The target is probable cold shock protein A from Mycobacteriales: MAQGTVKWFNAEKGFGFIAPDDGSSDVFVHYSEIQGSGFRTLEENQKVEFEIGEGAKGPQAQNVTAL

The starting binder is a nanobody, numbered sequentially along its chain: EVQLVESGGGLVQPGGSLRLSCAASGRTLSGYDMAWFRQAPGQEREFVAGILVDIGYRLYADSVRGRFTNSRDNSKNTLYLQMNSLRAEDTAVYYCAAISSDVDYYPFNYKSYKYWGQGTLVTVSS

Backbone model:
Amino acid sequence: MAQGTVKWFNAEKGFGFIAPDDGSSDVFVHYSEIQGSGFRTLEENQKVEFEIGEGAKGPQAQNVTAL
Amino acid sequence: EVQLVESGGGLVQPGGSLRLSCAASGRTLSGYDMAWFRQAPGQEREFVAGILVDIGYRLYADSVRGRFTNSRDNSKNTLYLQMNSLRAEDTAVYYCAAISSDVDYYPFNYKSYKYWGQGTLVTVSS
Repeated sequence: MAQGTVKWFNAEKGFGFIAPDDGSSDVFVHYSEIQGSGFRTLEENQKVEFEIGEGAKGPQAQNVTAL
Repeated sequence: EVQLVESGGGLVQPGGSLRLSCAASGRTLSGYDMAWFRQAPGQEREFVAGILVDIGYRLYADSVRGRFTNSRDNSKNTLYLQMNSLRAEDTAVYYCAAISSDVDYYPFNYKSYKYWGQGTLVTVSS
């Protein structure tokens, strides 16, 4: 599990980027990986916990949970 | 309809530079996210660079980061790709692609994009 801060997220496009706490490169997140009920979105500066996975489109955040 | 035409490809030596242009017509680019993809023989189209119209965020494949610069000139309705420090592995047909900026898509997946140019060939060879 990794932790980071949402750099930005756009609900219309359905994706955004997370800046990992360890300073590594921004990680792509698709809305389908956001855990929880209701509206799947993230806010700028939201702290999150996530797994780094390998999707068909390269590295991405998976199982993203707001902290 | 958006129609896209790429230009600026050619033969260049390793370490050289090229600037690609993608001229749009039919509609202005102001509602579209744009990307460059490339395709080498026998390969699928590979994401190179993108630009998100609403926030101006530029995306780059790791293989080109620091060498290629993506930009947009709305007054000329044109997308540019400045390619520096070119390598043999950059040899490919380069395509400009577009999708409406207000729809759900995967920016690195060529199948997400609706509009495509015909491509411009870049050959990097001694």

Nothing here was measured; every structure and outcome is a computed prediction.

## Round 1: L52->R

L52 lay in the binder's CDR2 and had no assignable contacts, because the starting design had no reliable placement on the target. With L52->R, predicted binding was reduced. The variant was not reliably placed either, so contacts could not explain the difference.

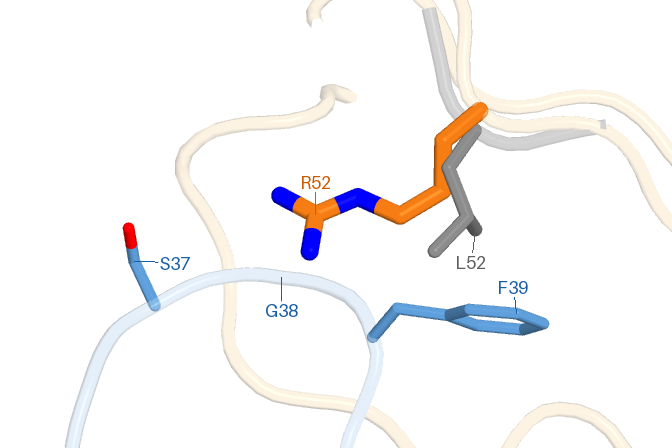
L52->R near target S37, G38 and F39, with the parent laid onto the new pose, the old side chain gray, the new one orange and target residues blue. These views use one predicted model apiece and draw its polar contacts as dashes; the text counts only contacts that most of the models share.

## Round 2: N109->E, S112->E

Both mutations added negative charge to CDR3 of the still unplaced starting design. The variant came out ahead in the prediction and became the parent. It now had a defined pose, in which E112 packed against target K57 and formed a salt bridge with it, while E109 only grazed that lysine. Charge pairing probably helped anchor the loop, although neither mutation was tested alone.

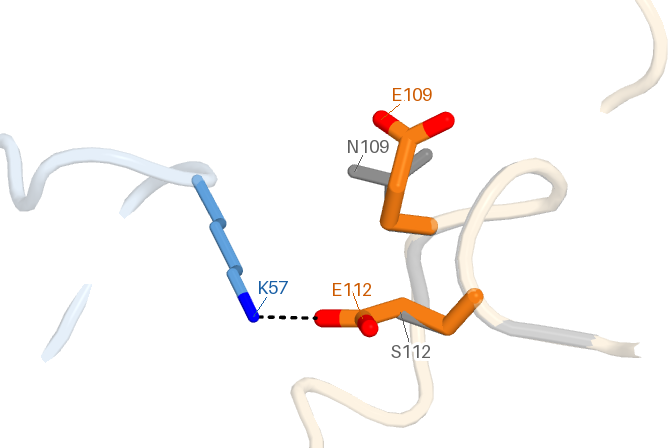
S112->E and N109->E beside target K57, with the parent laid onto the new pose.

## Round 3: L52->K, I55->N, L59->Y, E109->D

In CDR2, L52 had packed against target W8, K13 and F15, I55 against W8, and L59 against F17. In CDR3, E109 had brushed target K57. Together the mutations reduced predicted binding.

K52 lay against target W8, F15 and F17, and N55 only skimmed W8 and E44; Y59 and D109 kept their predecessors' contacts. Binder D54 and D62 gained contacts, but P107 lost target F15. Putting polar groups over an exposed tryptophan may have weakened the hydrophobic packing.

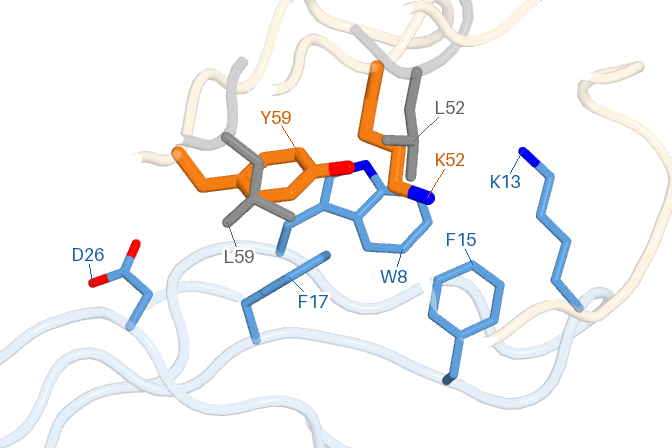
L52->K and L59->Y with target W8, K13, F15, F17 and D26.

## Round 4: Y106->H, F108->Y

Y106 in CDR3 had packed against target F28, K57, G58 and P59 and hydrogen-bonded to the P59 backbone. Nearby F108 had rested on target F17. The pair came out behind in the prediction, and the pose became uncertain. Histidine may have been too short to replace the tyrosine, or the hydroxyl added at 108 may have suited its nonpolar surroundings poorly.

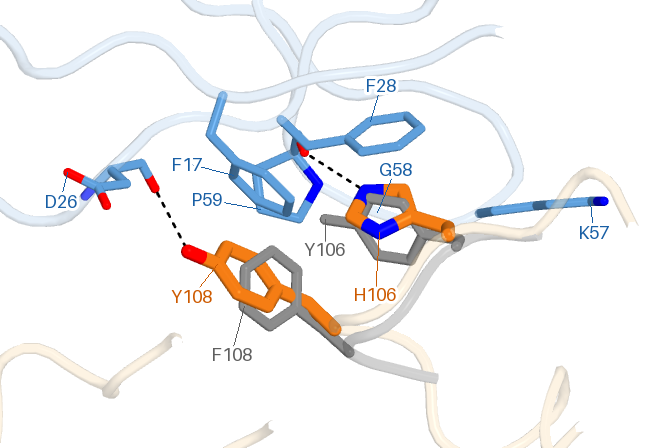
Y106->H and F108->Y with target F17, D26, F28, K57, G58 and P59.

## Round 5: D33->Y, L52->K, Y57->T, Y105->W

D33 in CDR1 had formed a salt bridge with target K13, and L52 had packed against W8, K13 and F15. Y57 in CDR2 had covered target K7, W8 and F17 and hydrogen-bonded to D26, while Y105 in CDR3 had leaned on F15. Predicted binding fell sharply, and no dependable pose remained. Losing a charge pair and a broad aromatic contact together was a plausible cause.

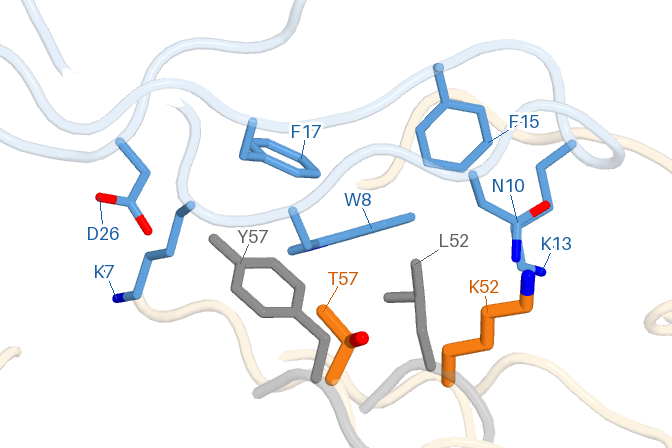
Y57->T and L52->K, laid onto the parent's pose, with target K7, W8, N10, K13, F15, F17 and D26.

## Round 6: D33->Y, P107->F

D33 had paired with target K13, and P107 in CDR3 had nestled against three target phenylalanines, F15, F17 and F28. This variant finished far behind in the prediction, without a settled placement. Tyrosine could not supply the aspartate's charge, and phenylalanine may have crowded the proline's site; either could have been responsible.

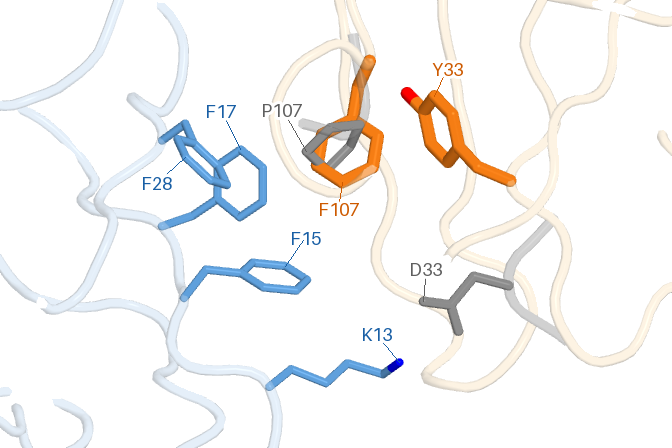
P107->F and D33->Y with target K13, F15, F17 and F28.

## Round 7: Y106->G

This mutation removed the side chain that had spanned target F28, K57, G58 and P59. Predicted binding was greatly reduced, and the binder no longer had a clear pose. The single change pointed to Y106 as an anchor, since glycine offered neither its packing surface nor its hydroxyl and probably loosened the loop too.

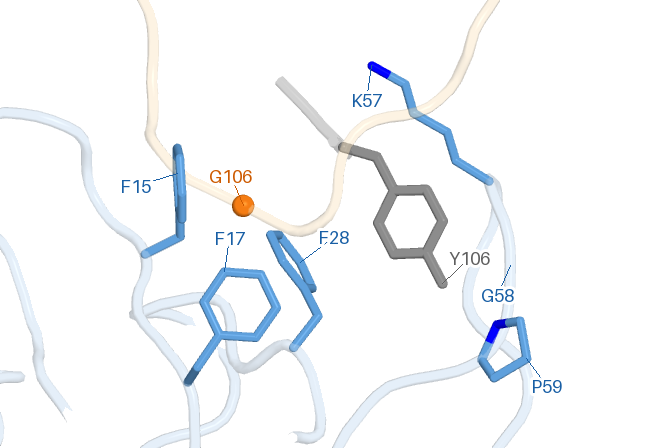
Y106->G, laid onto the parent's pose, with target F15, F17, F28, K57, G58 and P59.

## Round 8: S100->R

S100 in CDR3 had made no consistent contact with the target. Arginine there greatly improved predicted binding, and this design became the parent. R100 made no consistent target contact either. Elsewhere, binder I55 gained packing against target K13, and binder R65 lost a hydrogen bond to the G23 backbone. These small shifts did not explain the gain, though an indirect effect on loop shape was possible.

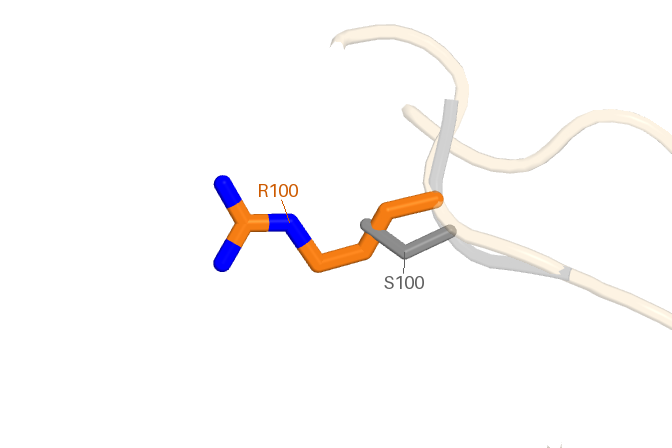
S100->R, with no target residue close enough to be drawn.

## Round 9: Y57->E, D104->H, Y105->L, E109->Q

Y57 had bridged target K7, W8, F17 and D26. In CDR3, D104 had hydrogen-bonded to target H30, Y105 had packed on F15, and E109 had grazed K57. The prediction put the variant far behind and could not place it reliably. Two aromatic rings were gone, and glutamate at 57 may have been repelled by target D26.

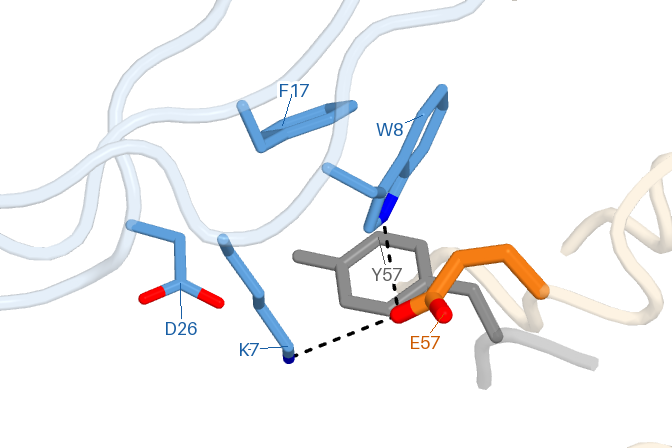
Y57->E with target K7, W8, F17 and D26.

## Round 10: P107->F

The proline lying against target F15, F17 and F28 was now replaced on its own. Predicted binding dropped steeply, and the pose was lost. An aromatic surface evidently did not welcome just any added ring. Proline probably fitted because it was compact and restricted the backbone of CDR3.

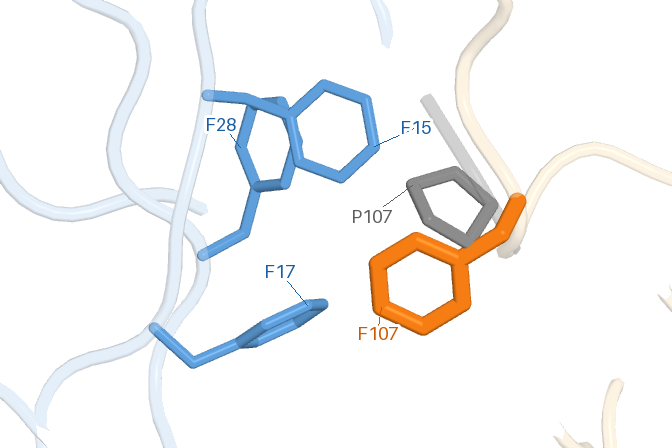
P107->F with target F15, F17 and F28.

## Round 11: L52->I, I55->V, S101->W, V103->S

L52 had packed against target W8 and F15, and I55 against W8, N10 and K13. In CDR3, the S101 backbone had hydrogen-bonded to target K13, and V103 had lightly touched K13 and F15. Predicted binding was improved, and all four mutations were carried forward.

I52 packed against target W8 and K13, and V55 against W8 alone. W101 kept the backbone bond and added packing on target E12, while S103 remained peripheral. Binder D54 gained a hydrogen bond to target N10 and a salt bridge with K13. The reshaped CDR2 may have let D54 approach while keeping W8 covered, but no single mutation could be credited.

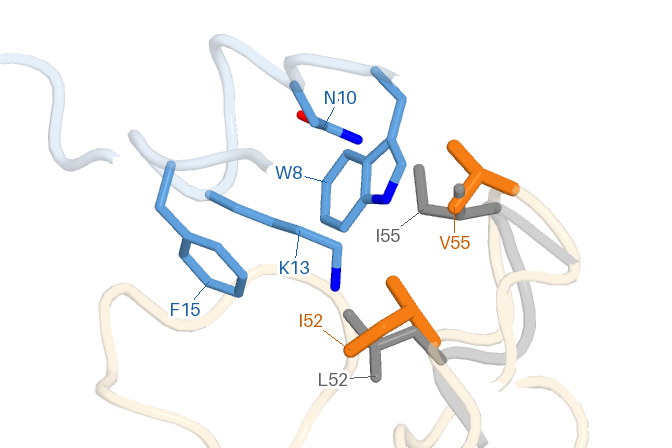
L52->I and I55->V with target W8, N10, K13 and F15.

## Round 12: D33->W, D54->Y, D104->Y, Y106->I

D33 and D54 had both paired with target K13, D54 had also bonded to N10, and D104 to H30. Y106 had occupied its site between target F28 and P59. The combination came out far behind in the prediction, with its placement unresolved. Three bulky rings probably could not replace the aspartates' polar bonds, and the tyrosine anchor was missing as well.

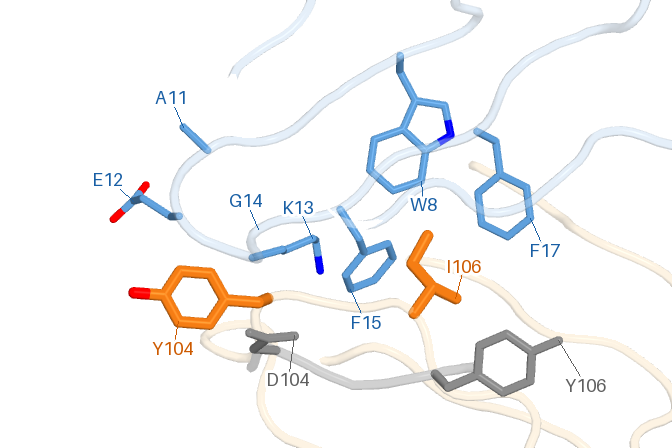
Y106->I and D104->Y, laid onto the parent's pose, with target W8, A11, E12, K13, G14, F15 and F17.

## Round 13: Y57->F

Y57 had packed against target K7, W8, F17 and D26, with a hydrogen bond to D26. Removing only its hydroxyl greatly reduced predicted binding. F57 kept all four packing partners but lost the bond, and binder Y106 slipped off target P59. The hydroxyl therefore seemed to hold the binder in register in a way the ring alone could not.

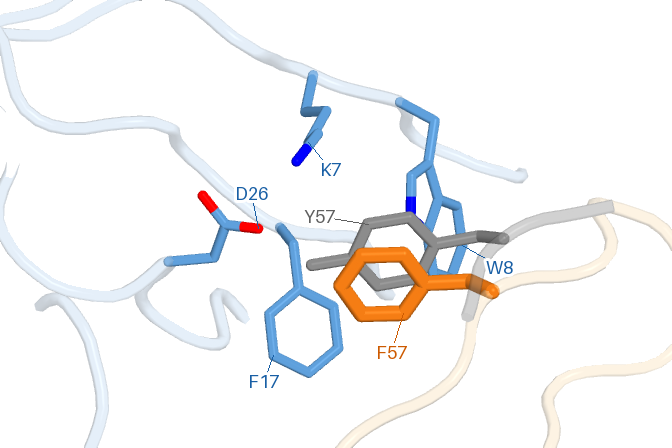
Y57->F with target K7, W8, F17 and D26.

## Round 14: Y105->G, E112->Q

Y105 had rested on target F15, and E112 had formed the salt bridge with target K57. Predicted binding was much reduced. G105 made a backbone-to-backbone hydrogen bond with target K13, and Q112 had no lasting contact. Binder I52 and W101 shifted onto F15, and framework residue D62 lost its bond to target S25. The rearrangement apparently did not make up for the missing ring and charge.

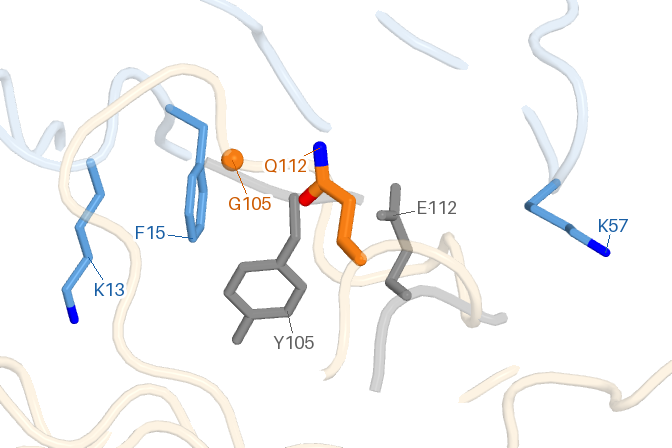
Y105->G and E112->Q with target K13, F15 and K57.

## Round 15: I52->F, S103->W

I52 had packed against target W8 and K13, while S103 had just brushed K13 and F15. The larger pair trailed the parent by a wide margin in the prediction. F52 lay against target W8 and F15, and W103 remained marginal. Binder R65 regained its bond to target G23, but D54 lost N10 and K13, and V55 lost W8. The added bulk may have displaced the neighbouring CDR2 residues.

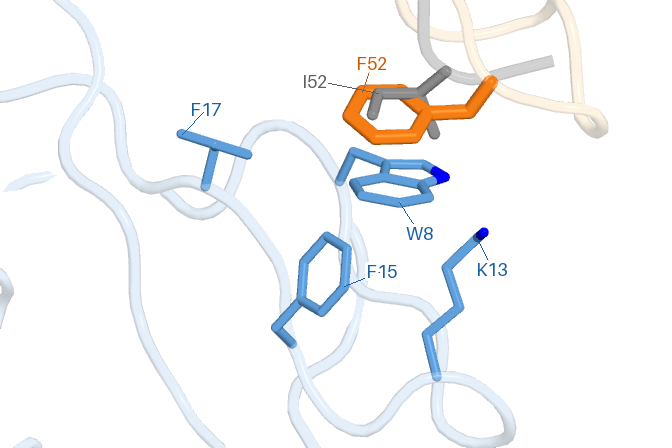
I52->F with target W8, K13, F15 and F17.

## Round 16: Y57->M, D102->E, D104->Y, Y105->F

Y57 had joined target K7, W8, F17 and D26. In CDR3, D102 had skimmed target E12 and K13, D104 had bonded to H30, and Y105 had packed on F15. A large reduction in predicted binding followed, with no trustworthy pose. Methionine, like phenylalanine, lacked the hydroxyl for target D26, though the other mutations may also have contributed.

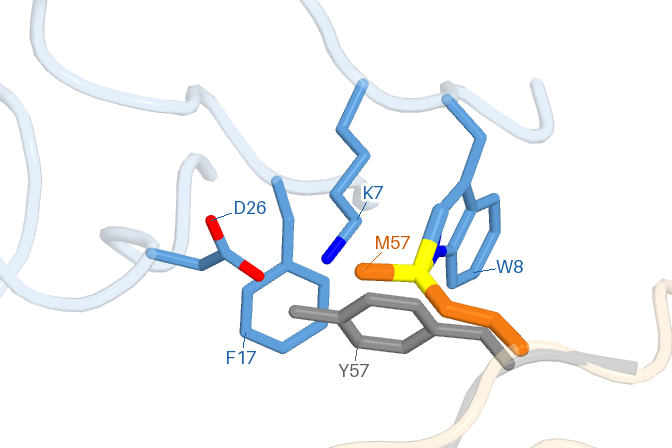
Y57->M with target K7, W8, F17 and D26.

## Round 17: L59->F, Y106->S

Binder L59 had packed on target F17, and Y106 had lain against target F28, K57, G58 and P59, bonding to the P59 backbone. The variant fell far behind in the prediction. F59 still met F17, but S106 made no persistent contact. Despite some new contacts, including binder F108 on target F28, D62 lost target S25, D104 lost H30 and P107 lost F17. Serine had a hydroxyl but probably lacked the necessary reach and packing surface.

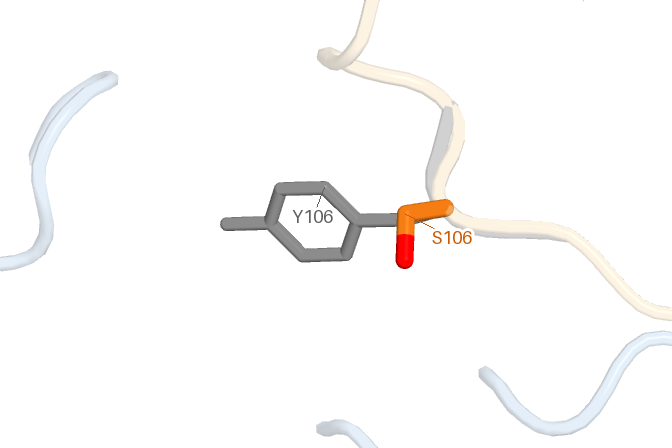
Y106->S, with the parent laid onto the new pose and no target residue close enough to be drawn.

## What the predictions favor

The best design came from round 11 and carried L52->I, I55->V, S100->R, S101->W, V103->S, N109->E and S112->E. Its predicted binding was greatly improved over the start, and its interface was confidently modelled.

Its sequence is: EVQLVESGGGLVQPGGSLRLSCAASGRTLSGYDMAWFRQAPGQEREFVAGIIVDVGYRLYADSVRGRFTNSRDNSKNTLYLQMNSLRAEDTAVYYCAAIRWDSDYYPFEYKEYKYWGQGTLVTVSS

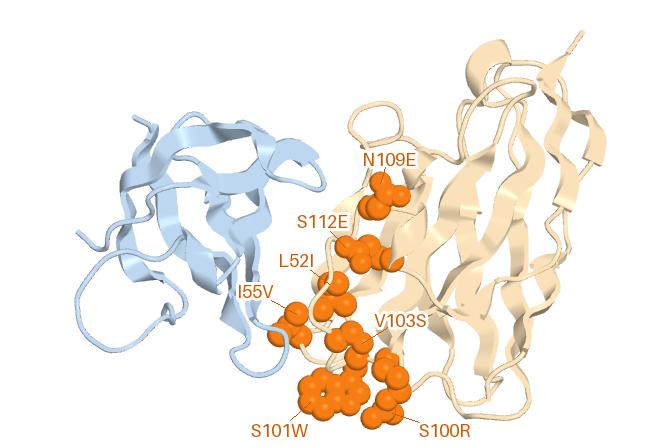
The final complex, with the target pale blue, the binder pale orange and side chains that differ from the start shown as orange spheres.

The predictions favor covering the target's aromatic face of W8, F15, F17 and F28 with closely fitting side chains. These were aliphatic at binder positions 52, 55 and 59, aromatic at 105 and 108, and proline at 107. Single mutations gave the clearest support for keeping P107, Y106 and Y57, whose hydroxyl appeared to be needed for target D26.

Around that face, they favor acidic partners: D33 and D54 for target K13, E112 for K57 and D104 for H30, with W101 packing on target E12. Evidence for these came only from combined mutations. Arginine at binder position 100 is favored despite lacking a steady contact.

The changes to avoid are replacing Y57 or Y106 and enlarging P107. Less certainly, the predictions also disfavor charge or bulk at binder position 52 and removing the acids that pair with the target's lysines.